Designing an antibody Fv against a bacterial acyl carrier protein

An acidic surface with greasy patches poses two problems at once. Carboxylates that give up their water need hydrogen bond donors or positive charges in return, while the nonpolar side chains beside them need a close-fitting cover. The target here, an acyl carrier protein from Bacteroidota, presents such a surface. All structures were computed, and every effect on binding is a judgment drawn from how a structure prediction model rated the interface, with nothing measured.

Target sequence: MEKQELIAKINEVLAEEFEVEIEDITPEANIKSTLMLDSLSLVDMVALIESEFGVKIKGTEVSSILTFEALYDFIYERLA

Starting Fv: VH: QVQLVQSGAEVKKPGASVKVSCKASGYTFTDQYFHWVRQAPGQGLEYMGWIELGDGDTNYAQKFQGRVTMTRDTSISTVYMEVRRLRSDDTAVYYCATVVELEAVWGQGTLVTVSS VL: DIVMTQSPSSLSASVGDRVTITCRASQNVRHSLHWYQHEPGKAPKLLIYAASNLAGGVTSRFSGSGSGTDFTLTISTLQPEDFATYYCLQVSVSSHTFGGGTKVDIK

Predicted complex (target, then binder):
Amino acid sequence: MEKQELIAKINEVLAEEFEVEIEDITPEANIKSTLMLDSLSLVDMVALIESEFGVKIKGTEVSSILTFEALYDFIYERLA
Amino acid sequence: QVQLVQSGAEVKKPGASVKVSCKASGYTFTDQYFHWVRQAPGQGLEYMGWIELGDGDTNYAQKFQGRVTMTRDTSISTVYMEVRRLRSDDTAVYYCATVVELEAVWGQGTLVTVSS
Amino acid sequence: DIVMTQSPSSLSASVGDRVTITCRASQNVRHSLHWYQHEPGKAPKLLIYAASNLAGGVTSRFSGSGSGTDFTLTISTLQPEDFATYYCLQVSVSSHTFGGGTKVDIK
């Protein structure tokens, strides 16, 4: 899967699950503020990524994934 | 390891206020969320709201809007939860909690007793 | 706020029984539903996150299912240590809400 196609799928999945406008999901945007996540609901995003893409995000890794671009890169590297 | 230590038990009269502290140790203070939950005697768990330590942003459950204020002091890694205009049905154990690296950590609880 | 309705409010069961607890949300919470175990005097313990995911260190006797508004926690083979009260928690919106709880008494 090409990276741009993956990005489009990630954004579609996130926008649907967290009920946000897909136009608000941009590479530089902060994940927590954009998806309106606190630390309890962040766990659900991690579960969603594993369910949809088969990519597990460990607790030690989650603190470095602050923007959507970081999330895209993280997933892409583990699928490629 | 993150540990949460809460202030001691309080006895208050109706109409007073109480401010419970929750001090975090064993981590650096950044974009952490601290949640407050209470349990009245013989009742279930009740979610009160959260505060984000980094920016001080808060969200309160509708039941507590207007009576609860959460604040923080980043210099000592401490969050506070204040309940004003106390009533007897505010008698409860109050817990703070946080999630670090996808793991939940809870304070020991603070008993607040409201009686005349 | 989203109202979470749990059933039953209490039950009694024997060691070895299959126990089923339900939780209904007043509006669609999709998969943003957690299950907690709580004993008085102890901190709550997360069992299930995102409706069906087993939390770390939690025995596989616990499982969760459902999405949207209807959710189920199942204890496949009840053990003496499962004597506790169980709560669902929705985290779909920032004003999170617990269900009323289900007390499980073991005979």
């Amino acid at each position: 899967m090409e990276k741009q196609e993956l990005i489009a799928k990630i954004n579609e999945v996130l926008a649907e699950e967290f009920e946000v406008e897909i136009e608000d999901i941009t590479p530089e945007a902060n994940i927590k503020s954009t998806l309106m996540l606190d630390s309890l609901s962040l766990v659900d995003m991690v579960a969603l990524i594993e369910s949809e893409f088969g990519v597990k995000i460990k607790g030690t890794e989650v603190s470095s994934i602050l923007t959507f671009e970081a999330l895209y890169d993280f997933i892409y590297e583990r699928l490629a | 390891q993150v540990q949460l230590v809460q202030s001691g038990a309080e006895v208050k009269k109706p109409g007073a206020s109480v401010k419970v502290s929750c001090k975090a140790s064993g981590y650096t203070f950044t974009d952490q969320y601290f949640h407050w939950v209470r349990q009245a005697p013989g009742q279930g768990l009740e979610y009160m709201g959260w505060i984000e330590l980094g920016d001080g942003d808060t969200n309160y459950a509708q039941k507590f809007q207007g009576r609860v204020t959460m604040t923080r002091d980043t210099s000592i890694s401490t969050v506070y939860m204040e309940v004003r205009r106390l009533r007897s049905d505010d008698t409860a154990v109050y817990y703070c909690a946080t999630v670090v690296e996808l793991e939940a950590v809870w304070g020991q609880g603070t008993l607040v007793t409201v009686s005349s | 706020d989203i109202v979470m309705t749990q059933s039953p409010s209490s039950l009694s069961a024997s060691v070895g029984d299959r126990v089923t607890i339900t939780c209904r949300a007043s509006q669609n919470v999709r998969h943003s539903l957690h299950w907690y175990q709580h004993e008085p005097g102890k901190a709550p313990k997360l069992l299930i996150y995102a409706a069906s995911n087993l939390a770390g260190g939690v025995t596989s006797r616990f499982s969760g299912s459902g999405s949207g508004t209807d959710f189920t926690l199942t204890i496949s083979t009840l053990q003496p240590e499962d004597f506790a009260t169980y709560y669902c928690l929705q985290v779909s919106v920032s004003s999170h809400t617990f269900g009323g709880g289900t007390k499980v008494d073991i005979k």

HC and LC mark the binder's heavy and light chains, and residues without either prefix belong to the target. Numbering is sequential along each chain and follows no antibody scheme.

In the starting model, HC Y33, HC H35, HC W50 and LC H96 gathered around the loop bearing D38 and S39. CDR-H3 lay across L40, V43, V46, G59, T60 and V62. CDR-L1 reached E17 and E19, and joined CDR-L2 in hydrogen bonding to D44. Each trial was made from the best design so far and compared with it.

Trial 1. LC L33I in CDR-L1 and LC N53L in CDR-L2 together reduced predicted binding. LC 33 only grazed D44 before and after, while the new leucine at LC 53 packed against A47, which the asparagine had hardly reached. That looks like a sensible nonpolar match, so the contacts do not explain the loss.

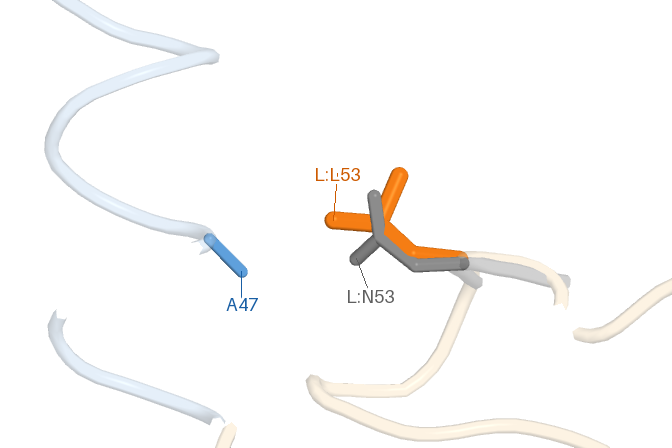
LC N53L beside A47, with the old side chain in gray, the new one in orange and the target in blue. These views use one predicted model apiece and draw its polar contacts as dashes; the description keeps to bonds found in a majority of the models.

Trial 2. With HC Y33R in CDR-H1 and LC R30G in CDR-L1, the Fv was far less likely to bind, by the model. No reliable pose emerged. The tyrosine had rested on D38 and S39, and LC R30 had formed a salt bridge with E19 and a hydrogen bond to the E16 backbone. Glycine has no side chain for such work, though either mutation could have been responsible.

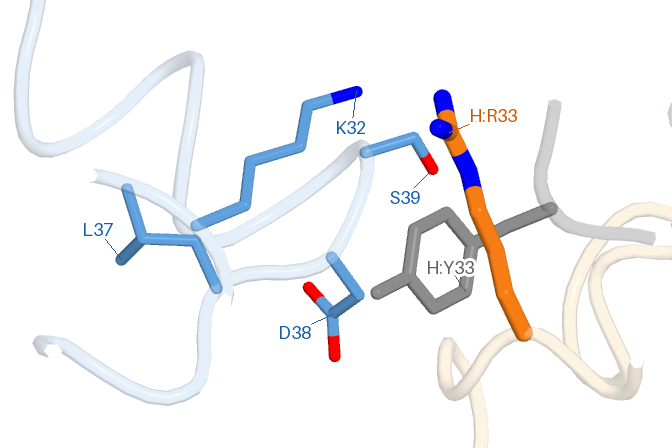
HC Y33R with target residues K32, L37, D38 and S39.

Trial 3. HC Y33R, now paired with HC L102M in CDR-H3, was predicted to impair binding severely. The model again could not place the Fv with confidence. The leucine had covered V43, V46, G59 and V62. Arginine at HC 33 might seem suited to D38, but K32 is also near, and its like charge may have been an obstacle.

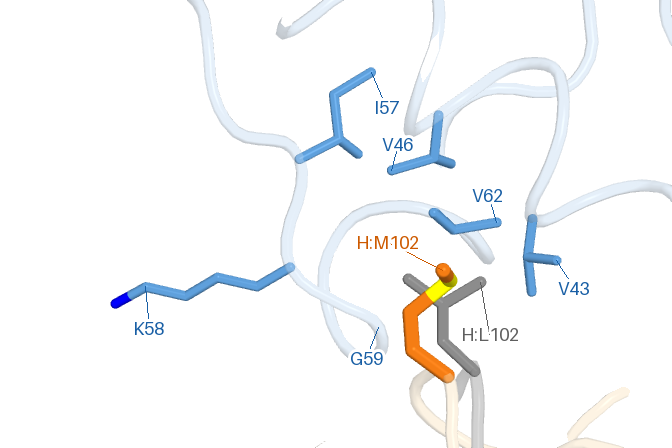
HC L102M with target residues V43, V46, G59 and V62.

Trial 4. Predicted binding was reduced by HC Y33A and HC H35Y, both in CDR-H1. Alanine barely reached S39. The tyrosine at HC 35 kept the histidine's contact with L40 but neither its packing on D38 nor its hydrogen bond to S39. HC W50 also lost its bond to D38, and LC H34 and LC A50 lost theirs to D44, suggesting a disturbance well beyond the mutated positions.

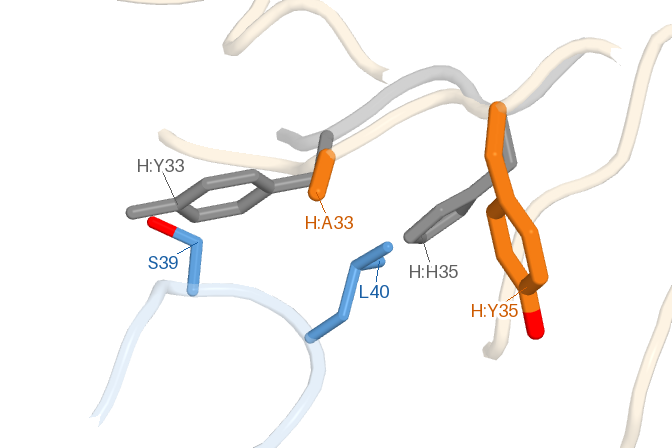
HC H35Y and HC Y33A near S39 and L40, with the old binder superposed on the new pose.

Trial 5. HC E101Q in CDR-H3 with LC H31N in CDR-L1 greatly reduced predicted binding. Glutamine lay on G59 and T60 as glutamate had, but asparagine gave up the histidine's backbone and side-chain bonds to E17 and merely brushed D44. Although LC H96 gained packing on L40, the salt bridge from HC D31 to K32 vanished, as did bonds from LC H34 and LC A50 to D44. Losing these polar anchors probably mattered.

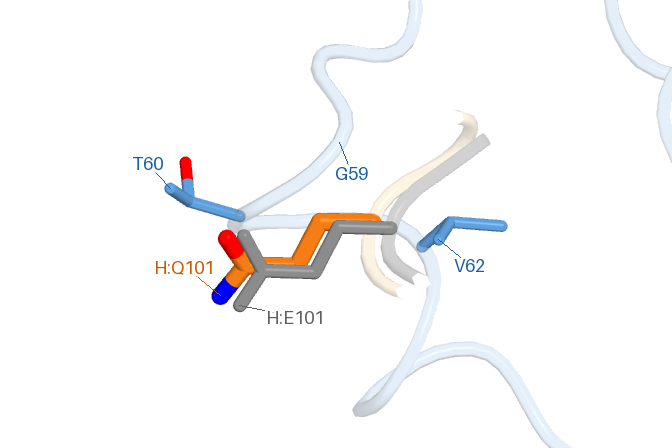
HC E101Q with target residues G59, T60 and V62.

Trial 6. The combination of HC L102K and LC N53L made binding much less likely, by the model. LC L53 again packed on A47. Lysine, however, only skimmed V43, V46 and I57 in place of the leucine's close packing, and LC S32 lost its bond to D44. A charged group is plausibly a poor cover for valines, even on an acidic protein.

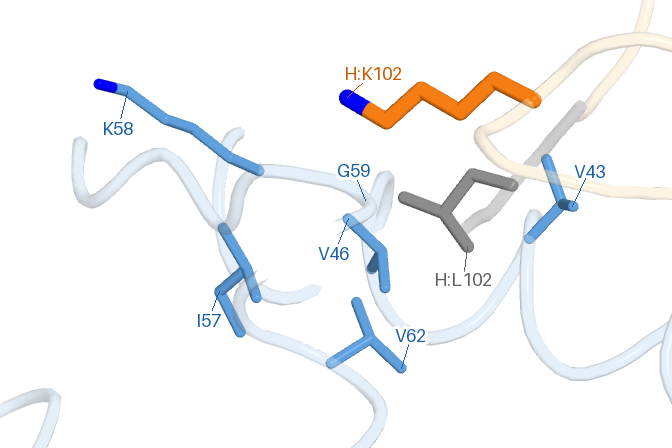
HC L102K with target residues V43, V46, I57 and V62.

Trial 7. LC S32V in CDR-L1 and LC H96Y in CDR-L3 were predicted to impair binding sharply. The serine had hydrogen bonded to D44 and the histidine to D38. Valine cannot make such a side-chain bond, and tyrosine carries its donor much farther out, but with no dependable pose the cause stayed uncertain.

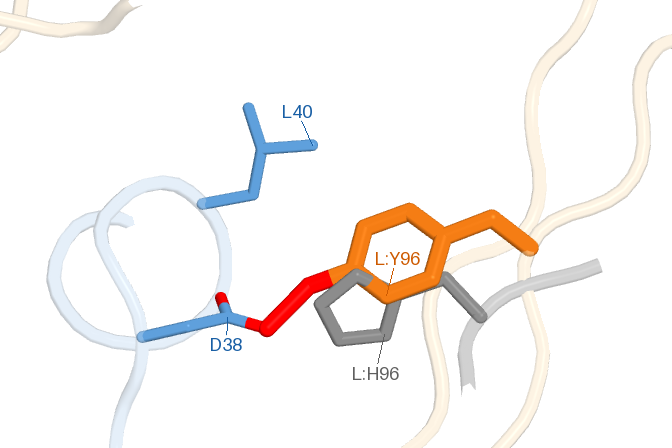
LC H96Y with target residues D38 and L40.

Trial 8. Predicted binding fell steeply with the framework mutation LC Y49F and the CDR-L3 mutation LC V91M. Phenylalanine preserved the packing on V43 and A47, and methionine added L40 to the valine's contact with S41. Yet HC L102 came off V43, and the backbone bonds from LC H31 to E17 and LC A50 to D44 disappeared. The longer side chain may have wedged the surfaces apart.

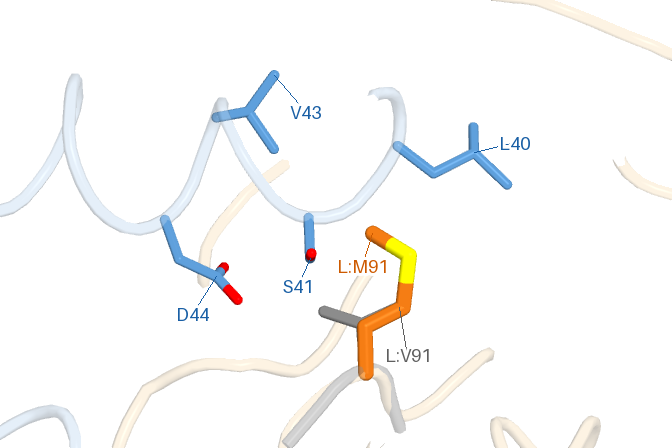
LC V91M with target residues L40, S41, V43 and D44.

Trial 9. LC S32T together with LC V91A left the Fv far less likely to bind, by the model. Threonine packed on D44 without the serine's hydrogen bond, and alanine touched L40 instead of S41. LC H31 lost its bonds to E17, and LC Y49 left A47. Small changes in shape had apparently reseated the light chain.

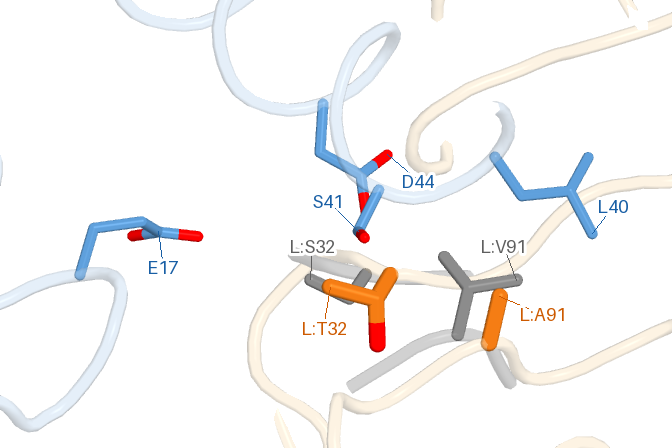
LC V91A and LC S32T with target residues E17, L40, S41 and D44.

Trial 10. The adjacent mutations LC S32D and LC L33P reduced predicted binding. Aspartate scarcely touched D44, which it would be expected to repel, and proline made no lasting target contact. LC H31 gained packing on D44 but lost its backbone bond to E17, while LC Y49 parted from A47 and LC A50 lost its bond to D44. Proline may also have distorted CDR-L1.

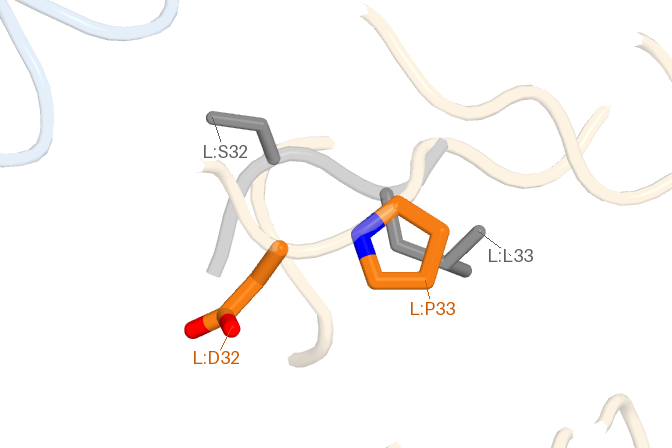
LC S32D and LC L33P, with the old binder superposed on the new pose and no target residue near enough to draw.

Trial 11. For LC S32N with LC H96R, predicted binding was greatly reduced. Both new side chains can donate hydrogen bonds, as the old ones did to D44 and D38, yet no trustworthy complex resulted. Taken with trial 7, this hints that LC 96 has little room beyond a histidine, although LC 32 changed both times too.

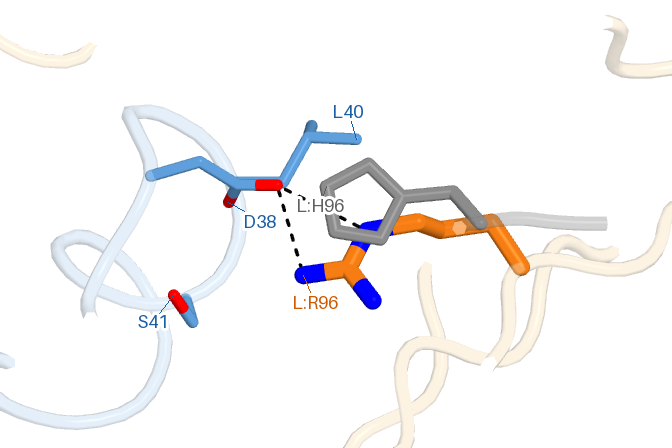
LC H96R with target residues D38, L40 and S41.

Trial 12. HC E101R and LC R30Y were together predicted to impair binding. Arginine at HC 101 kept contact with G59 but not T60. Tyrosine at LC 30 still lay on E17 and E19, but offered E19 a neutral hydrogen bond in place of a salt bridge and lost the bond to the E16 backbone. Positive charge probably helps most where it meets a carboxylate. The starting Fv remained the best design so far.

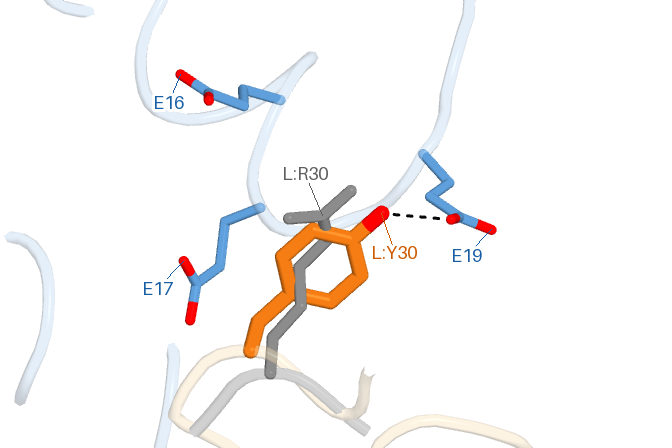
LC R30Y with target residues E16, E17 and E19.

Trial 13. LC L33F with LC L89N in CDR-L3 improved predicted binding, and both were carried forward. Phenylalanine only grazed D44, like the leucine before it, and asparagine lost even the faint contact with L40. Their neighbors changed more: LC H34 now packed on D44 and LC H96 on L40, while the bonds from HC W50 to D38 and LC S32 to D44 were lost. The benefit was probably indirect, through the seating of the loops.

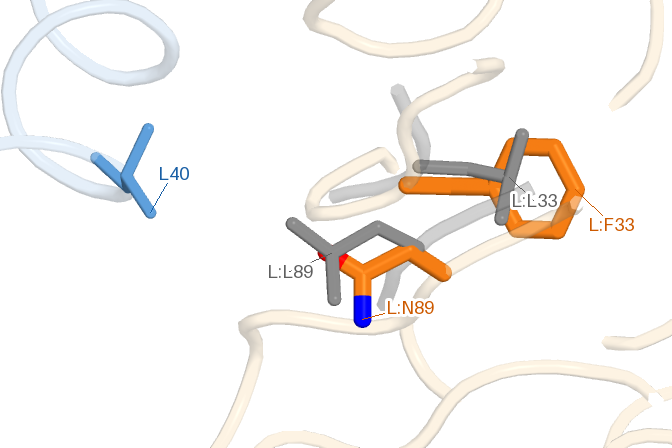
LC L33F and LC L89N with target residue L40.

Trial 14. HC L102M and LC H31G made the Fv much less likely to bind, by the model. Methionine covered the same residues as leucine. Glycine retained the backbone bond to E17 but lost the histidine's side-chain bond and packing, and LC R30 shifted its bond from the backbone of E17 to that of E16. As in trial 5, a weaker hold on E17 is a reasonable suspect, though methionine was not cleared.

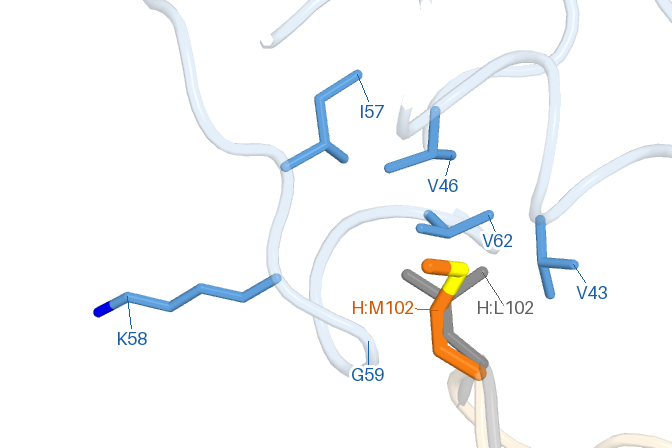
HC L102M with target residues V43, V46, G59 and V62.

Trial 15. A large drop in predicted binding followed HC D31Q in CDR-H1 and LC V91T. The model settled on no convincing pose. By this stage HC D31 was only brushing K32, while LC V91 still packed on S41. Threonine is about valine's size but polar, so alongside trials 8 and 9 this suggested that LC 91 may be sensitive to both size and polarity.

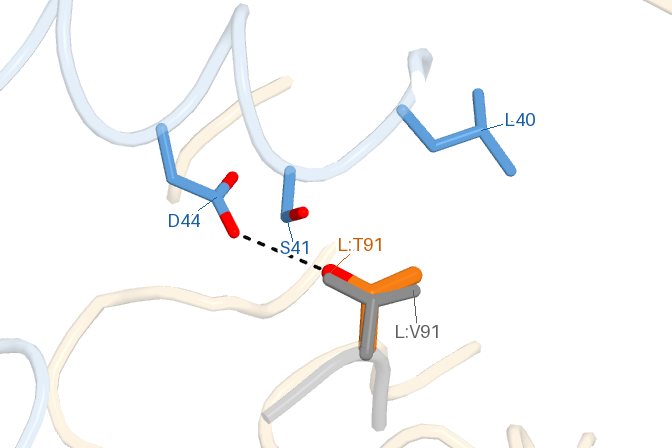
LC V91T with target residues L40, S41 and D44.

Trial 16. HC Y33N and LC S32M were predicted to improve binding, and joined the best design so far. Asparagine kept the packing on D38 and S39 and added hydrogen bonds to K32 and, through backbone groups, to S39. HC D31 gained a backbone bond to K32. Methionine packed on F18, whereas the serine had by then only grazed E17, F18 and D44. A compact amide suits a polar loop and a long nonpolar chain suits an aromatic ring, so either or both may have helped.

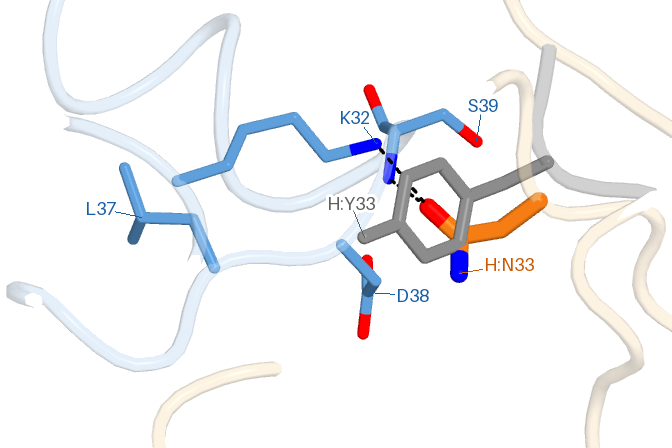
HC Y33N with target residues K32, L37, D38 and S39.

Trial 17. With HC N33R and HC L102F, predicted binding was heavily reduced. As in the earlier trials with arginine at HC 33, there was no credible pose. The pair replaced both the asparagine that bonded to K32 and S39 and the leucine that fitted V43, V46, G59 and V62. Either bulkier side chain may have been hard to accommodate.

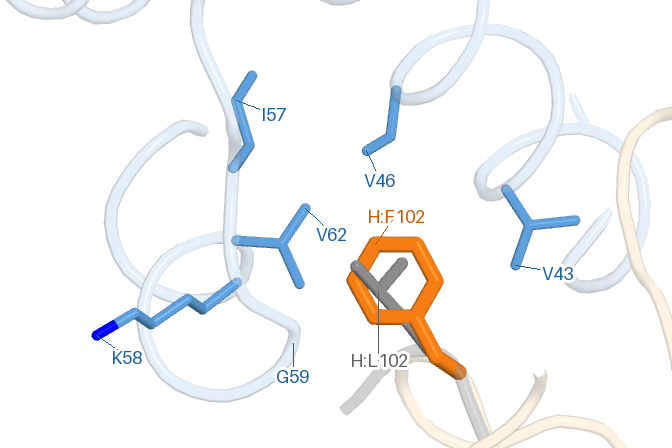
HC L102F with target residues V43, V46, G59 and V62.

The best design overall came from trial 16 and carried HC Y33N, LC S32M, LC L33F and LC L89N. Its interface was modelled with confidence, and its predicted binding was far better than that of the starting Fv.

Final Fv: VH: QVQLVQSGAEVKKPGASVKVSCKASGYTFTDQNFHWVRQAPGQGLEYMGWIELGDGDTNYAQKFQGRVTMTRDTSISTVYMEVRRLRSDDTAVYYCATVVELEAVWGQGTLVTVSS VL: DIVMTQSPSSLSASVGDRVTITCRASQNVRHMFHWYQHEPGKAPKLLIYAASNLAGGVTSRFSGSGSGTDFTLTISTLQPEDFATYYCNQVSVSSHTFGGGTKVDIK

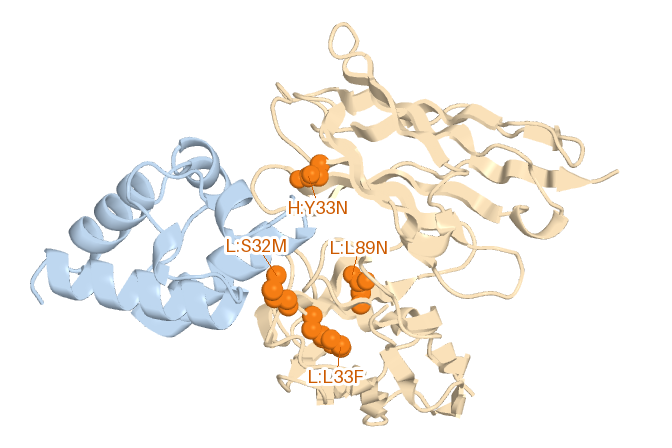
The final complex, with the target in pale blue, the binder in pale orange and side chains that differ from the start as orange spheres.

Because mutations always came in pairs, preferences at single positions are inferences. The predictions favor a binder that gives the target's carboxylates well-placed partners: arginine at LC 30 for E19, and histidines at LC 31 for E17, LC 34 for D44 and LC 96 for D38, with the LC A50 backbone also bonding to D44. Around K32, D38 and S39 they favor modest polar side chains, asparagine at HC 33 and histidine at HC 35.

Elsewhere they favor closely fitted packing: leucine at HC 102 over V43, V46 and V62, valine at HC 99 against S39 and L40, valine at LC 91 against S41, tyrosine at LC 49 over V43 and A47, and methionine at LC 32 reaching F18. Behind these, phenylalanine at LC 33 with asparagine at LC 89 appears to offer useful support.

The predictions argue against adding positive charge merely because the target is acidic, particularly arginine at HC 33 or LC 96 and lysine at HC 102. They also discourage aspartate next to D44, proline at LC 33, and even conservative-looking replacements of HC L102, LC H31 or LC V91.